The binder covers a surface of PqqD, a bacterial peptide chaperone in pyrroloquinoline quinone biosynthesis, that runs from an arginine-bearing sheet, past an exposed strand edge, to a largely hydrophobic patch among helices.

Target: MTDKTTLKRPILSPHVRYRWDSLRRQHQLIFPEGMLILNPPSAAILTRCDGRPLDALMEDLVTEFPSAKPHDDVRDFLEEMTRRGFVHEADPDD

Starting 65-residue minibinder: QKTLSEQYVEAVDEILNDGSLSKKEKKARIDEVADEYAEKLNQQPEEIYKIYFGNKGGLLKFFLQ

A model of the two together, with the target as the first chain:
Amino acid sequence: MTDKTTLKRPILSPHVRYRWDSLRRQHQLIFPEGMLILNPPSAAILTRCDGRPLDALMEDLVTEFPSAKPHDDVRDFLEEMTRRGFVHEADPDD
Amino acid sequence: QKTLSEQYVEAVDEILNDGSLSKKEKKARIDEVADEYAEKLNQQPEEIYKIYFGNKGGLLKFFLQ
Repeated sequence: MTDKTTLKRPILSPHVRYRWDSLRRQHQLIFPEGMLILNPPSAAILTRCDGRPLDALMEDLVTEFPSAKPHDDVRDFLEEMTRRGFVHEADPDD
Repeated sequence: QKTLSEQYVEAVDEILNDGSLSKKEKKARIDEVADEYAEKLNQQPEEIYKIYFGNKGGLLKFFLQ
């Protein structure tokens, strides 16, 4: 059995933060080991990882990008972000 | 003495553990800490890990459709 689990309420991990760097015009993910420079699709997904339900995240993406079919790509991306420790399941109080 | 990483983690943890702050106040304060940390990282480029995500065709197609 694989231990793969689809997140219900994805949220950035406590020391992981998104920021927009206006000087460098970069989407950045900040964490204890350093920094990742994000492309626009990654930033769109990660800025919505605030503990909202996954369905709400998907719906918001489809609203902004109406021709999108995001489900598989977003799920794969969030699985990788979870594996790297950047995203996790929100606590009930989040 | 303390690394940039240790300074960042300690600053974030202090804010997270402050029971007098609301979630909104914690977010705002942590965002400020993250901004300061990011600028220090950019002054020490050998510590920057740059990885571009979403170059796989499916995710890029998602935004181009």

The binder's first two helices face target His15, Arg17, Arg19 and Ile30. A short strand lies near target Met35 to Ile37, and the tail reaches target Pro41 and Phe65. Every structure and binding effect described here is computed, not measured.

## A38F

A38F scores far below the starting design. Binder Ala38 rests on target Arg19 and Ile30. Phenylalanine also reaches Arg24, Gln28 and Met35, but its binder neighbours lose their contacts with Arg24 and Met35, suggesting that the ring crowds them out.

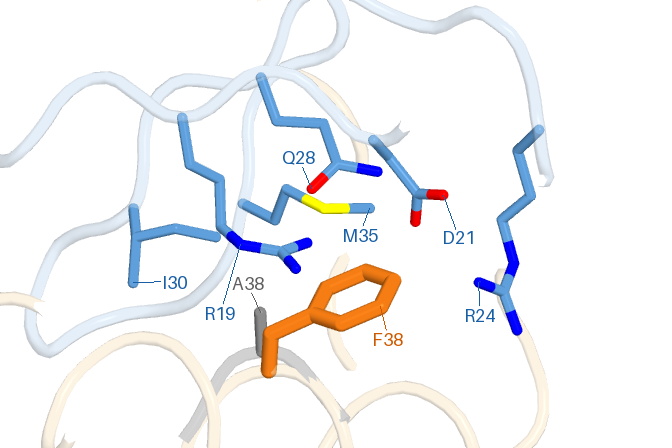
A38F near target Arg19, Arg24 and Ile30, with the old side chain gray, the new one orange and target residues blue. Throughout, dashed lines are the polar contacts of just the one model drawn; some don't hold up in repeat predictions, and the text doesn't count them.

## K61P

K61P is predicted to strengthen binding and becomes the current lead. Binder Lys61 has no lasting contact, whereas proline sits against target Pro41, and binder Phe63 gains target Ile45, Ala68 and Pro70. Proline's restricted backbone may help settle the tail on this nonpolar patch.

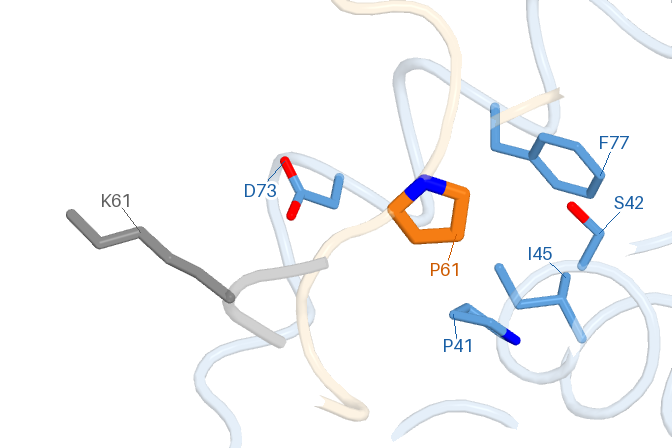
K61P near target Pro41 and Ile45, with the old binder overlaid on the new pose.

## D35N+L59F+F63I

Computed binding drops sharply with D35N+L59F+F63I. The changes remove the charge that pairs with target Arg19, enlarge a residue grazing target Phe77, and replace a ring nestled among target Pro41, Phe65 and Pro70. The mutant cannot be placed reliably, so the cause stays open.

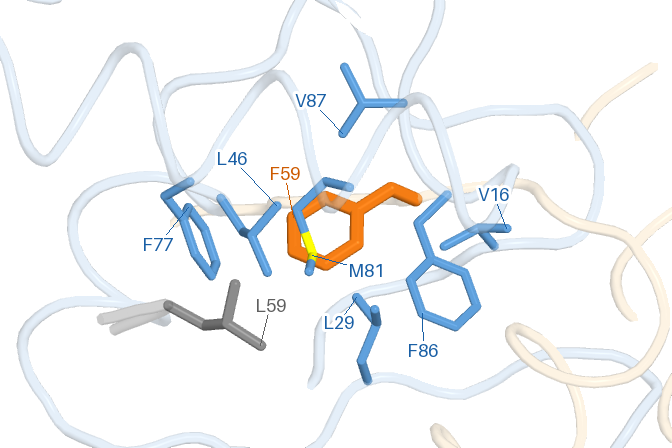
L59F near target Phe77 and Met81, with the mutant overlaid on the earlier pose.

## S5Q

S5Q scores level with the current lead and is not kept. Binder Ser5 hydrogen-bonds to the backbone of target Pro32, while glutamine leans on that residue instead, apparently an even trade.

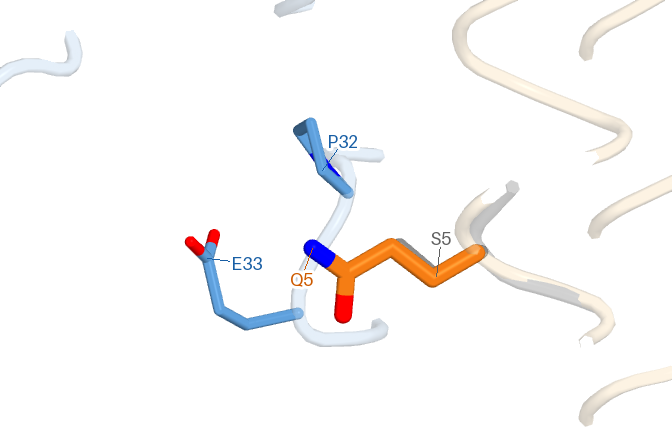
S5Q beside target Pro32 and Glu33.

## K27S

K27S comes out ahead in the prediction and is carried forward. Binder Lys27 puts a positive charge near target Arg17. Serine hydrogen-bonds to that arginine through both side chain and backbone, so the gain probably comes from replacing repulsion with attraction.

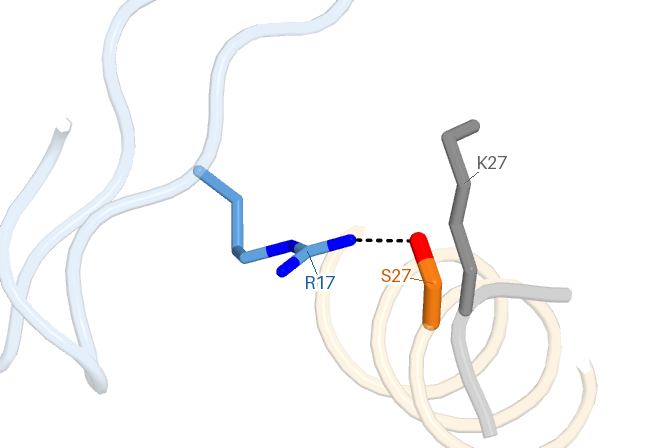
K27S beside target Arg17.

## N42P

N42P is predicted to weaken binding. Binder Asn42 lies against target Arg24; proline loses that contact, and the binder shifts. Lacking a backbone NH, proline may disturb the second helix.

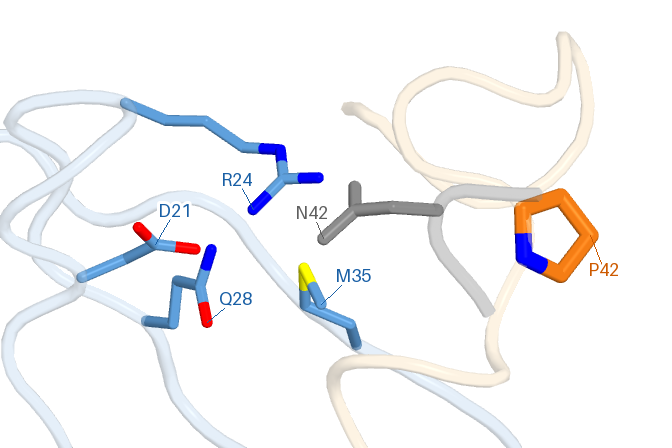
N42P near target Asp21, Arg24 and Met35.

## Y37F+N42Y+L60Y

Y37F+N42Y+L60Y leaves computed binding about unchanged and is set aside. Binder Phe37 still touches target Ile30, but lacks the hydroxyl that bonded to the backbone of Phe31 and Pro32. Binder Tyr42 adds target Met35 and a hydrogen bond to Gln26, and binder Tyr60 adds target Leu38 and Phe77. Gains and losses may cancel.

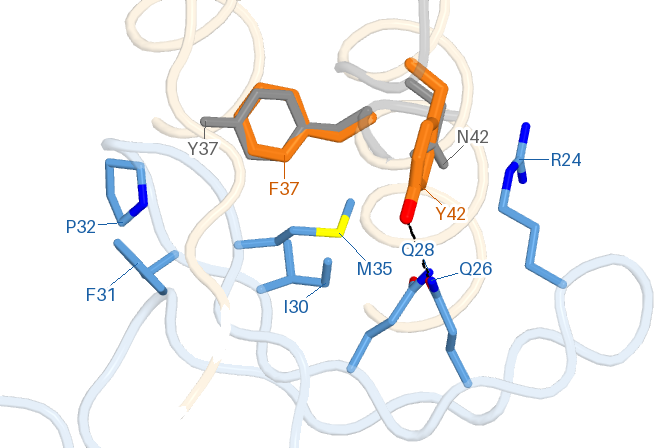
Y37F+N42Y near target Arg24, Gln26, Ile30 and Pro32.

## Y37P+K50R+P61L

Y37P+K50R+P61L falls far behind in the prediction, with no dependable bound structure. Proline inside the second helix, replacing a tyrosine that contacts target Ile30, is a plausible cause. However, the proline facing target Pro41 also goes, and the swap to arginine near target Met35 cannot be judged separately.

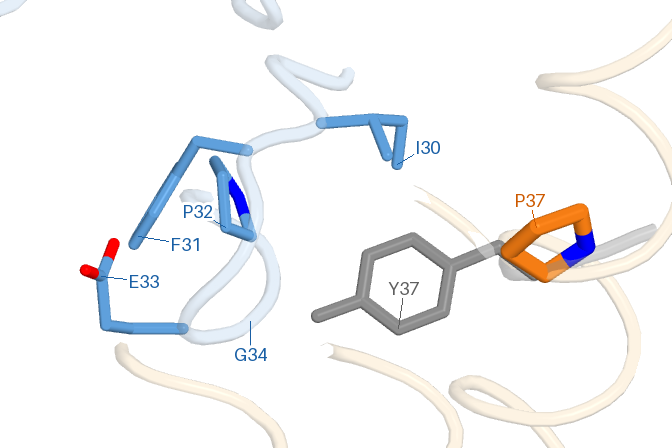
Y37P beside target Ile30, Phe31 and Pro32.

## F63L

F63L makes no clear difference to predicted binding and is not adopted. Leucine gives up the ring's contacts with target Pro41 and Phe65, while binder Lys50 and Leu60 pick up target Ile37 and Asp73. The tail seems able to compensate.

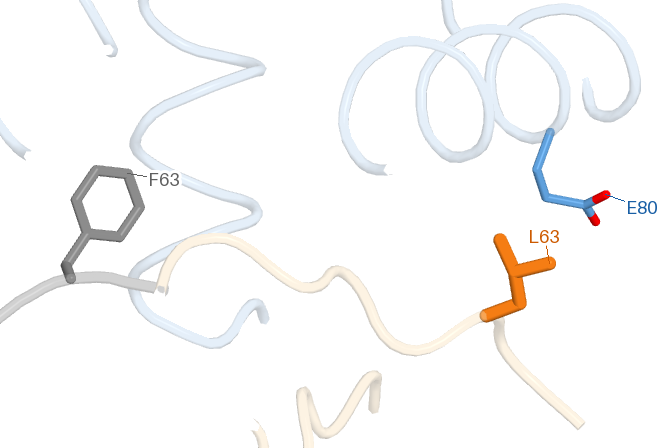
F63L near target Glu80, with the old binder overlaid on the new pose.

## Y37F+N42Y+G54Q

Computed binding goes up with Y37F+N42Y+G54Q, and all three changes enter the current lead. Binder Phe37 touches target Ile30 and Gly34, and binder Tyr42 again reaches target Arg24, Gln26 and Met35. Binder Gly54 had no stable contact, but glutamine lies on target Leu36 and Leu38, pairs backbones with Ile37, and hydrogen-bonds to Ser42 and the Asn39 backbone. The two aromatic changes were neutral alongside L60Y, which points toward Gln54 without isolating it.

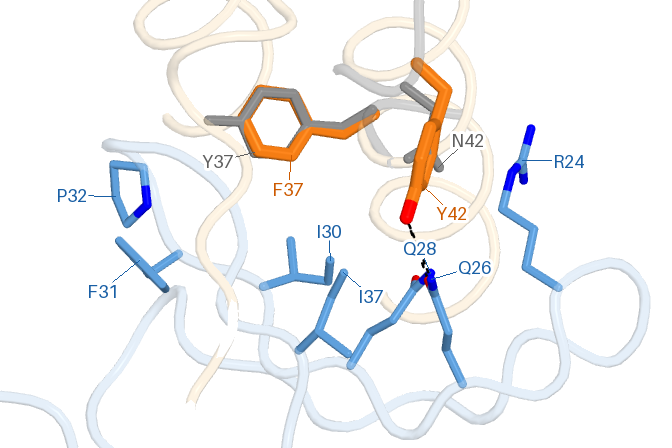
Y37F+N42Y near target Arg24, Gln26, Ile30 and Ile37.

## D35A+L41M+P61K

D35A+L41M+P61K scores below the current lead. Binder Ala35 cannot form the salt bridge to target Arg19, and binder Lys61 gives up the proline's contacts with target Pro41 and Ile45. Binder Met41 adds target Ile30, apparently too little to offset these losses.

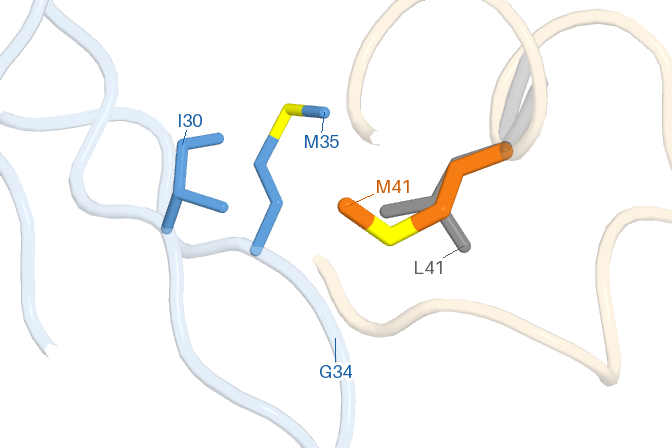
L41M against target Ile30, Gly34 and Met35.

## L59I

With L59I, computed binding goes down. Binder Leu59 touches target Glu80 and makes a backbone hydrogen bond to Ser42, while isoleucine only brushes Phe77. Branching next to the backbone may suit this loop poorly.

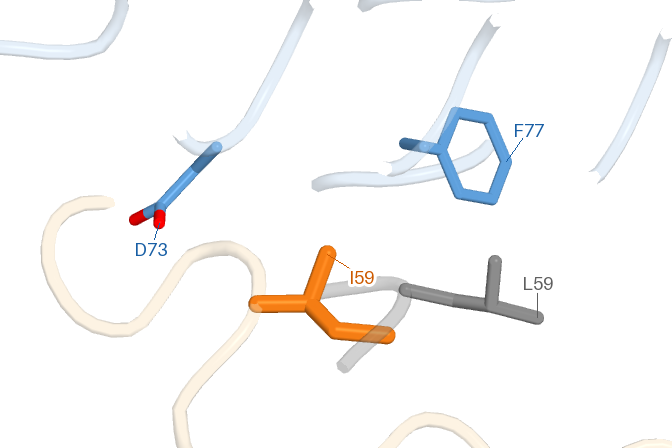
L59I near target Asp73 and Phe77, with the old binder overlaid on the new pose.

## I51L

I51L comes out behind in the prediction. Binder Ile51 rests on target Ile37, but leucine only grazes Glu33, and the flanking binder residues lose backbone hydrogen bonds to target Met35 and Ile37. Isoleucine's shape and strong strand preference may keep the two strands aligned.

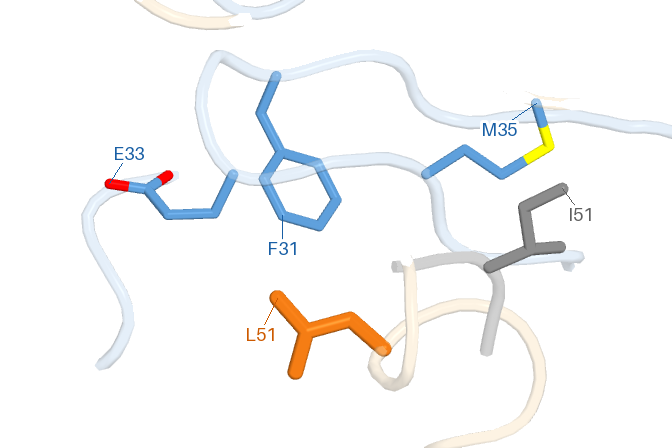
I51L near target Glu33 and Met35, with the old binder overlaid on the new pose.

## D13Q+Q54V+L59F

D13Q+Q54V+L59F lowers predicted binding. Binder Gln13 keeps the hydrogen bond to target His15. Binder Val54 retains the packing and strand pairing, but loses the hydrogen bonds to target Asn39 and Ser42. Binder Phe59 trades target Ser42 and Glu80 for Phe77. The lost polar contacts are a likely cost, though they span two changes.

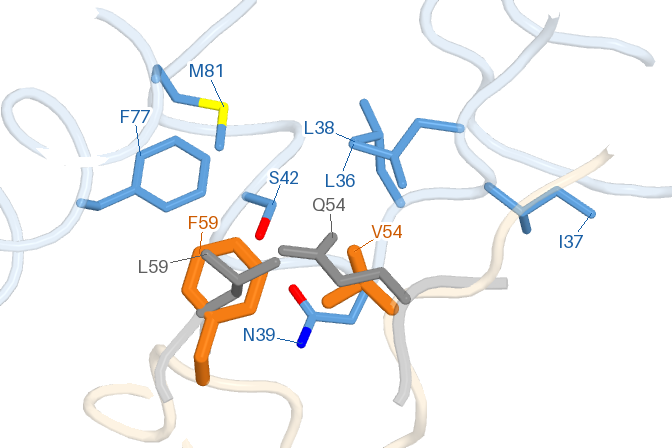
Q54V+L59F near target Leu36, Asn39, Ser42 and Phe77.

## Y8E

Y8E is predicted to weaken binding greatly. Binder Tyr8 fits among target His15, Ile30, Phe31 and Pro32 and hydrogen-bonds to the His15 backbone. Glutamate hardly reaches the target, probably leaving this largely nonpolar site unfilled with a charge at its edge.

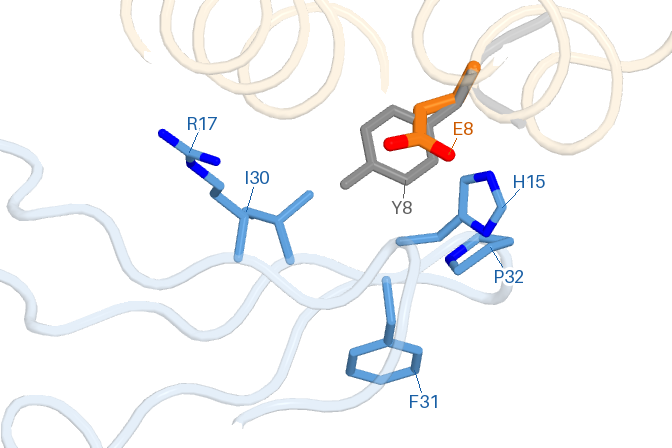
Y8E beside target His15, Ile30, Phe31 and Pro32.

## A38V+Y52V+L64V

A38V+Y52V+L64V scores below the current lead. Binder Val38 adds target Ile30, but binder Val52 no longer pairs with the backbone of target Met35 and Ile37, and binder Val64 leaves target Pro41 and Phe65. The binder also moves, so no single change can be blamed.

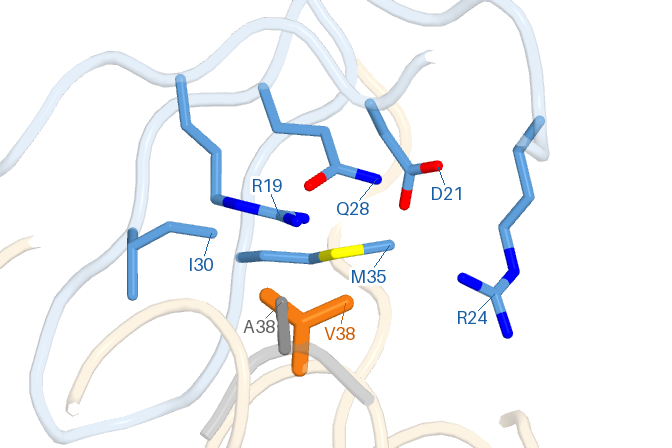
A38V near target Arg19, Gln28 and Ile30.

## A38R+L60Q+F62A

Computed binding falls with A38R+L60Q+F62A. Binder Arg38 gains a salt bridge to target Asp21 and a hydrogen bond to Gln28, but brings positive charge close to Arg19 and Arg24. Binder Gln60 loses target Pro41, and binder Ala62 keeps only its backbone bond to target Asp73. Repulsion and thinner tail packing may both contribute.

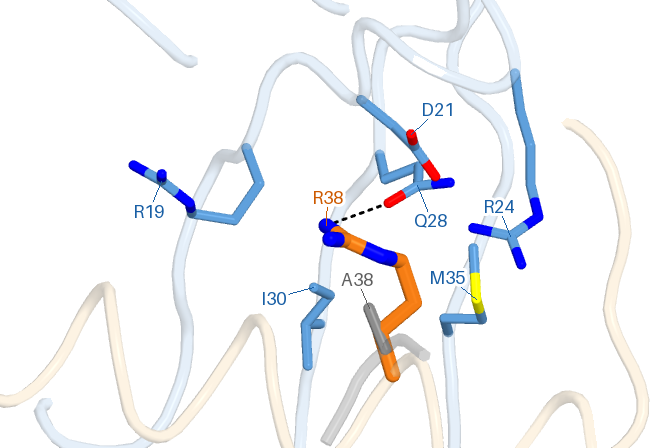
A38R among target Arg19, Asp21, Arg24 and Gln28.

## I30M+I51V+P61V

I30M+I51V+P61V scores far below the current lead. Binder Met30 still touches target Arg17, but binder Val51 loses target Ile37 and binder Val61 loses target Pro41 and Ile45. The binder shifts, and backbone pairing with target Met35 breaks. Loosening strand and tail together may explain the size of the drop.

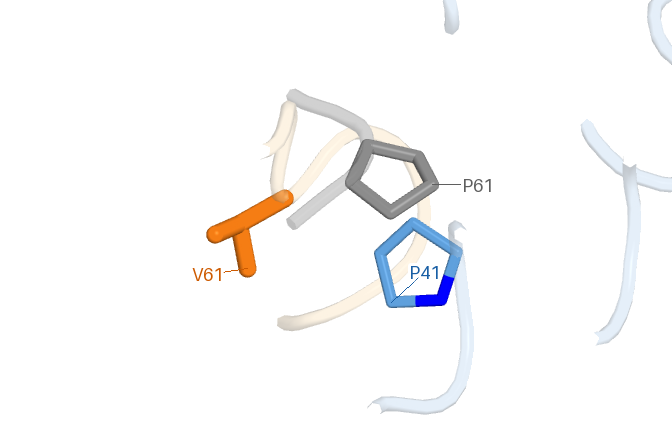
P61V near target Pro41, with the old binder overlaid on the new pose.

## The resulting design

The best design carries K27S+Y37F+N42Y+G54Q+P61P's parent change K61P; that is, Ser27, Phe37, Tyr42, Gln54 and Pro61 on the starting binder. It scores far above the start, with a confidently predicted interface.

Final sequence: QKTLSEQYVEAVDEILNDGSLSKKEKSARIDEVADEFAEKLYQQPEEIYKIYFQNKGGLLPFFLQ

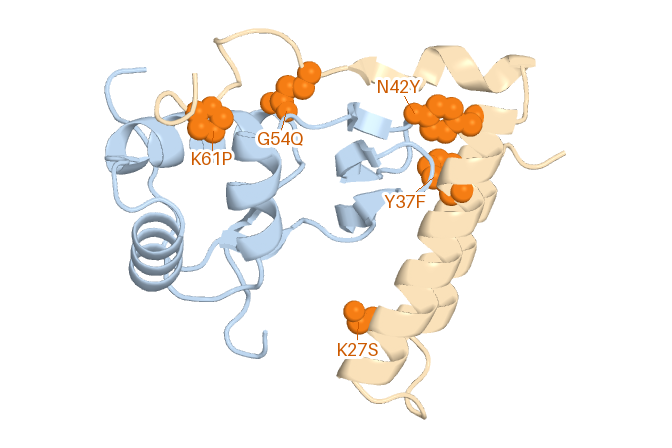
The final complex, with the target pale blue, the binder pale orange and the changed side chains as orange spheres.

## What the predictions favor

On the sheet side, the predictions favor tyrosine at binder position 8, filling the site around target His15 and Pro32. Opposite target Arg17 and Arg19, they favor serine at binder position 27 and retain aspartates at 31 and 35. Alanine suits position 38, where every larger residue scores lower, although only phenylalanine is tested alone.

Along the target's Met35 to Ile37 edge, the favored binder maintains backbone pairing, with isoleucine at 51. Glutamine at 54 extends the hydrogen bonding toward target Ser42, and is supported as a set with binder Phe37 and Tyr42. In the tail, the predictions prefer leucine at 59 and proline at 61, the latter against target Pro41 and Ile45. Binder positions 5 and 63 each tolerate the one substitution tested alone.

The predictions argue against positive charge near the target's arginines, glutamate in place of binder Tyr8, proline in the binder's second helix, and even conservative swaps that disturb the strand pairing.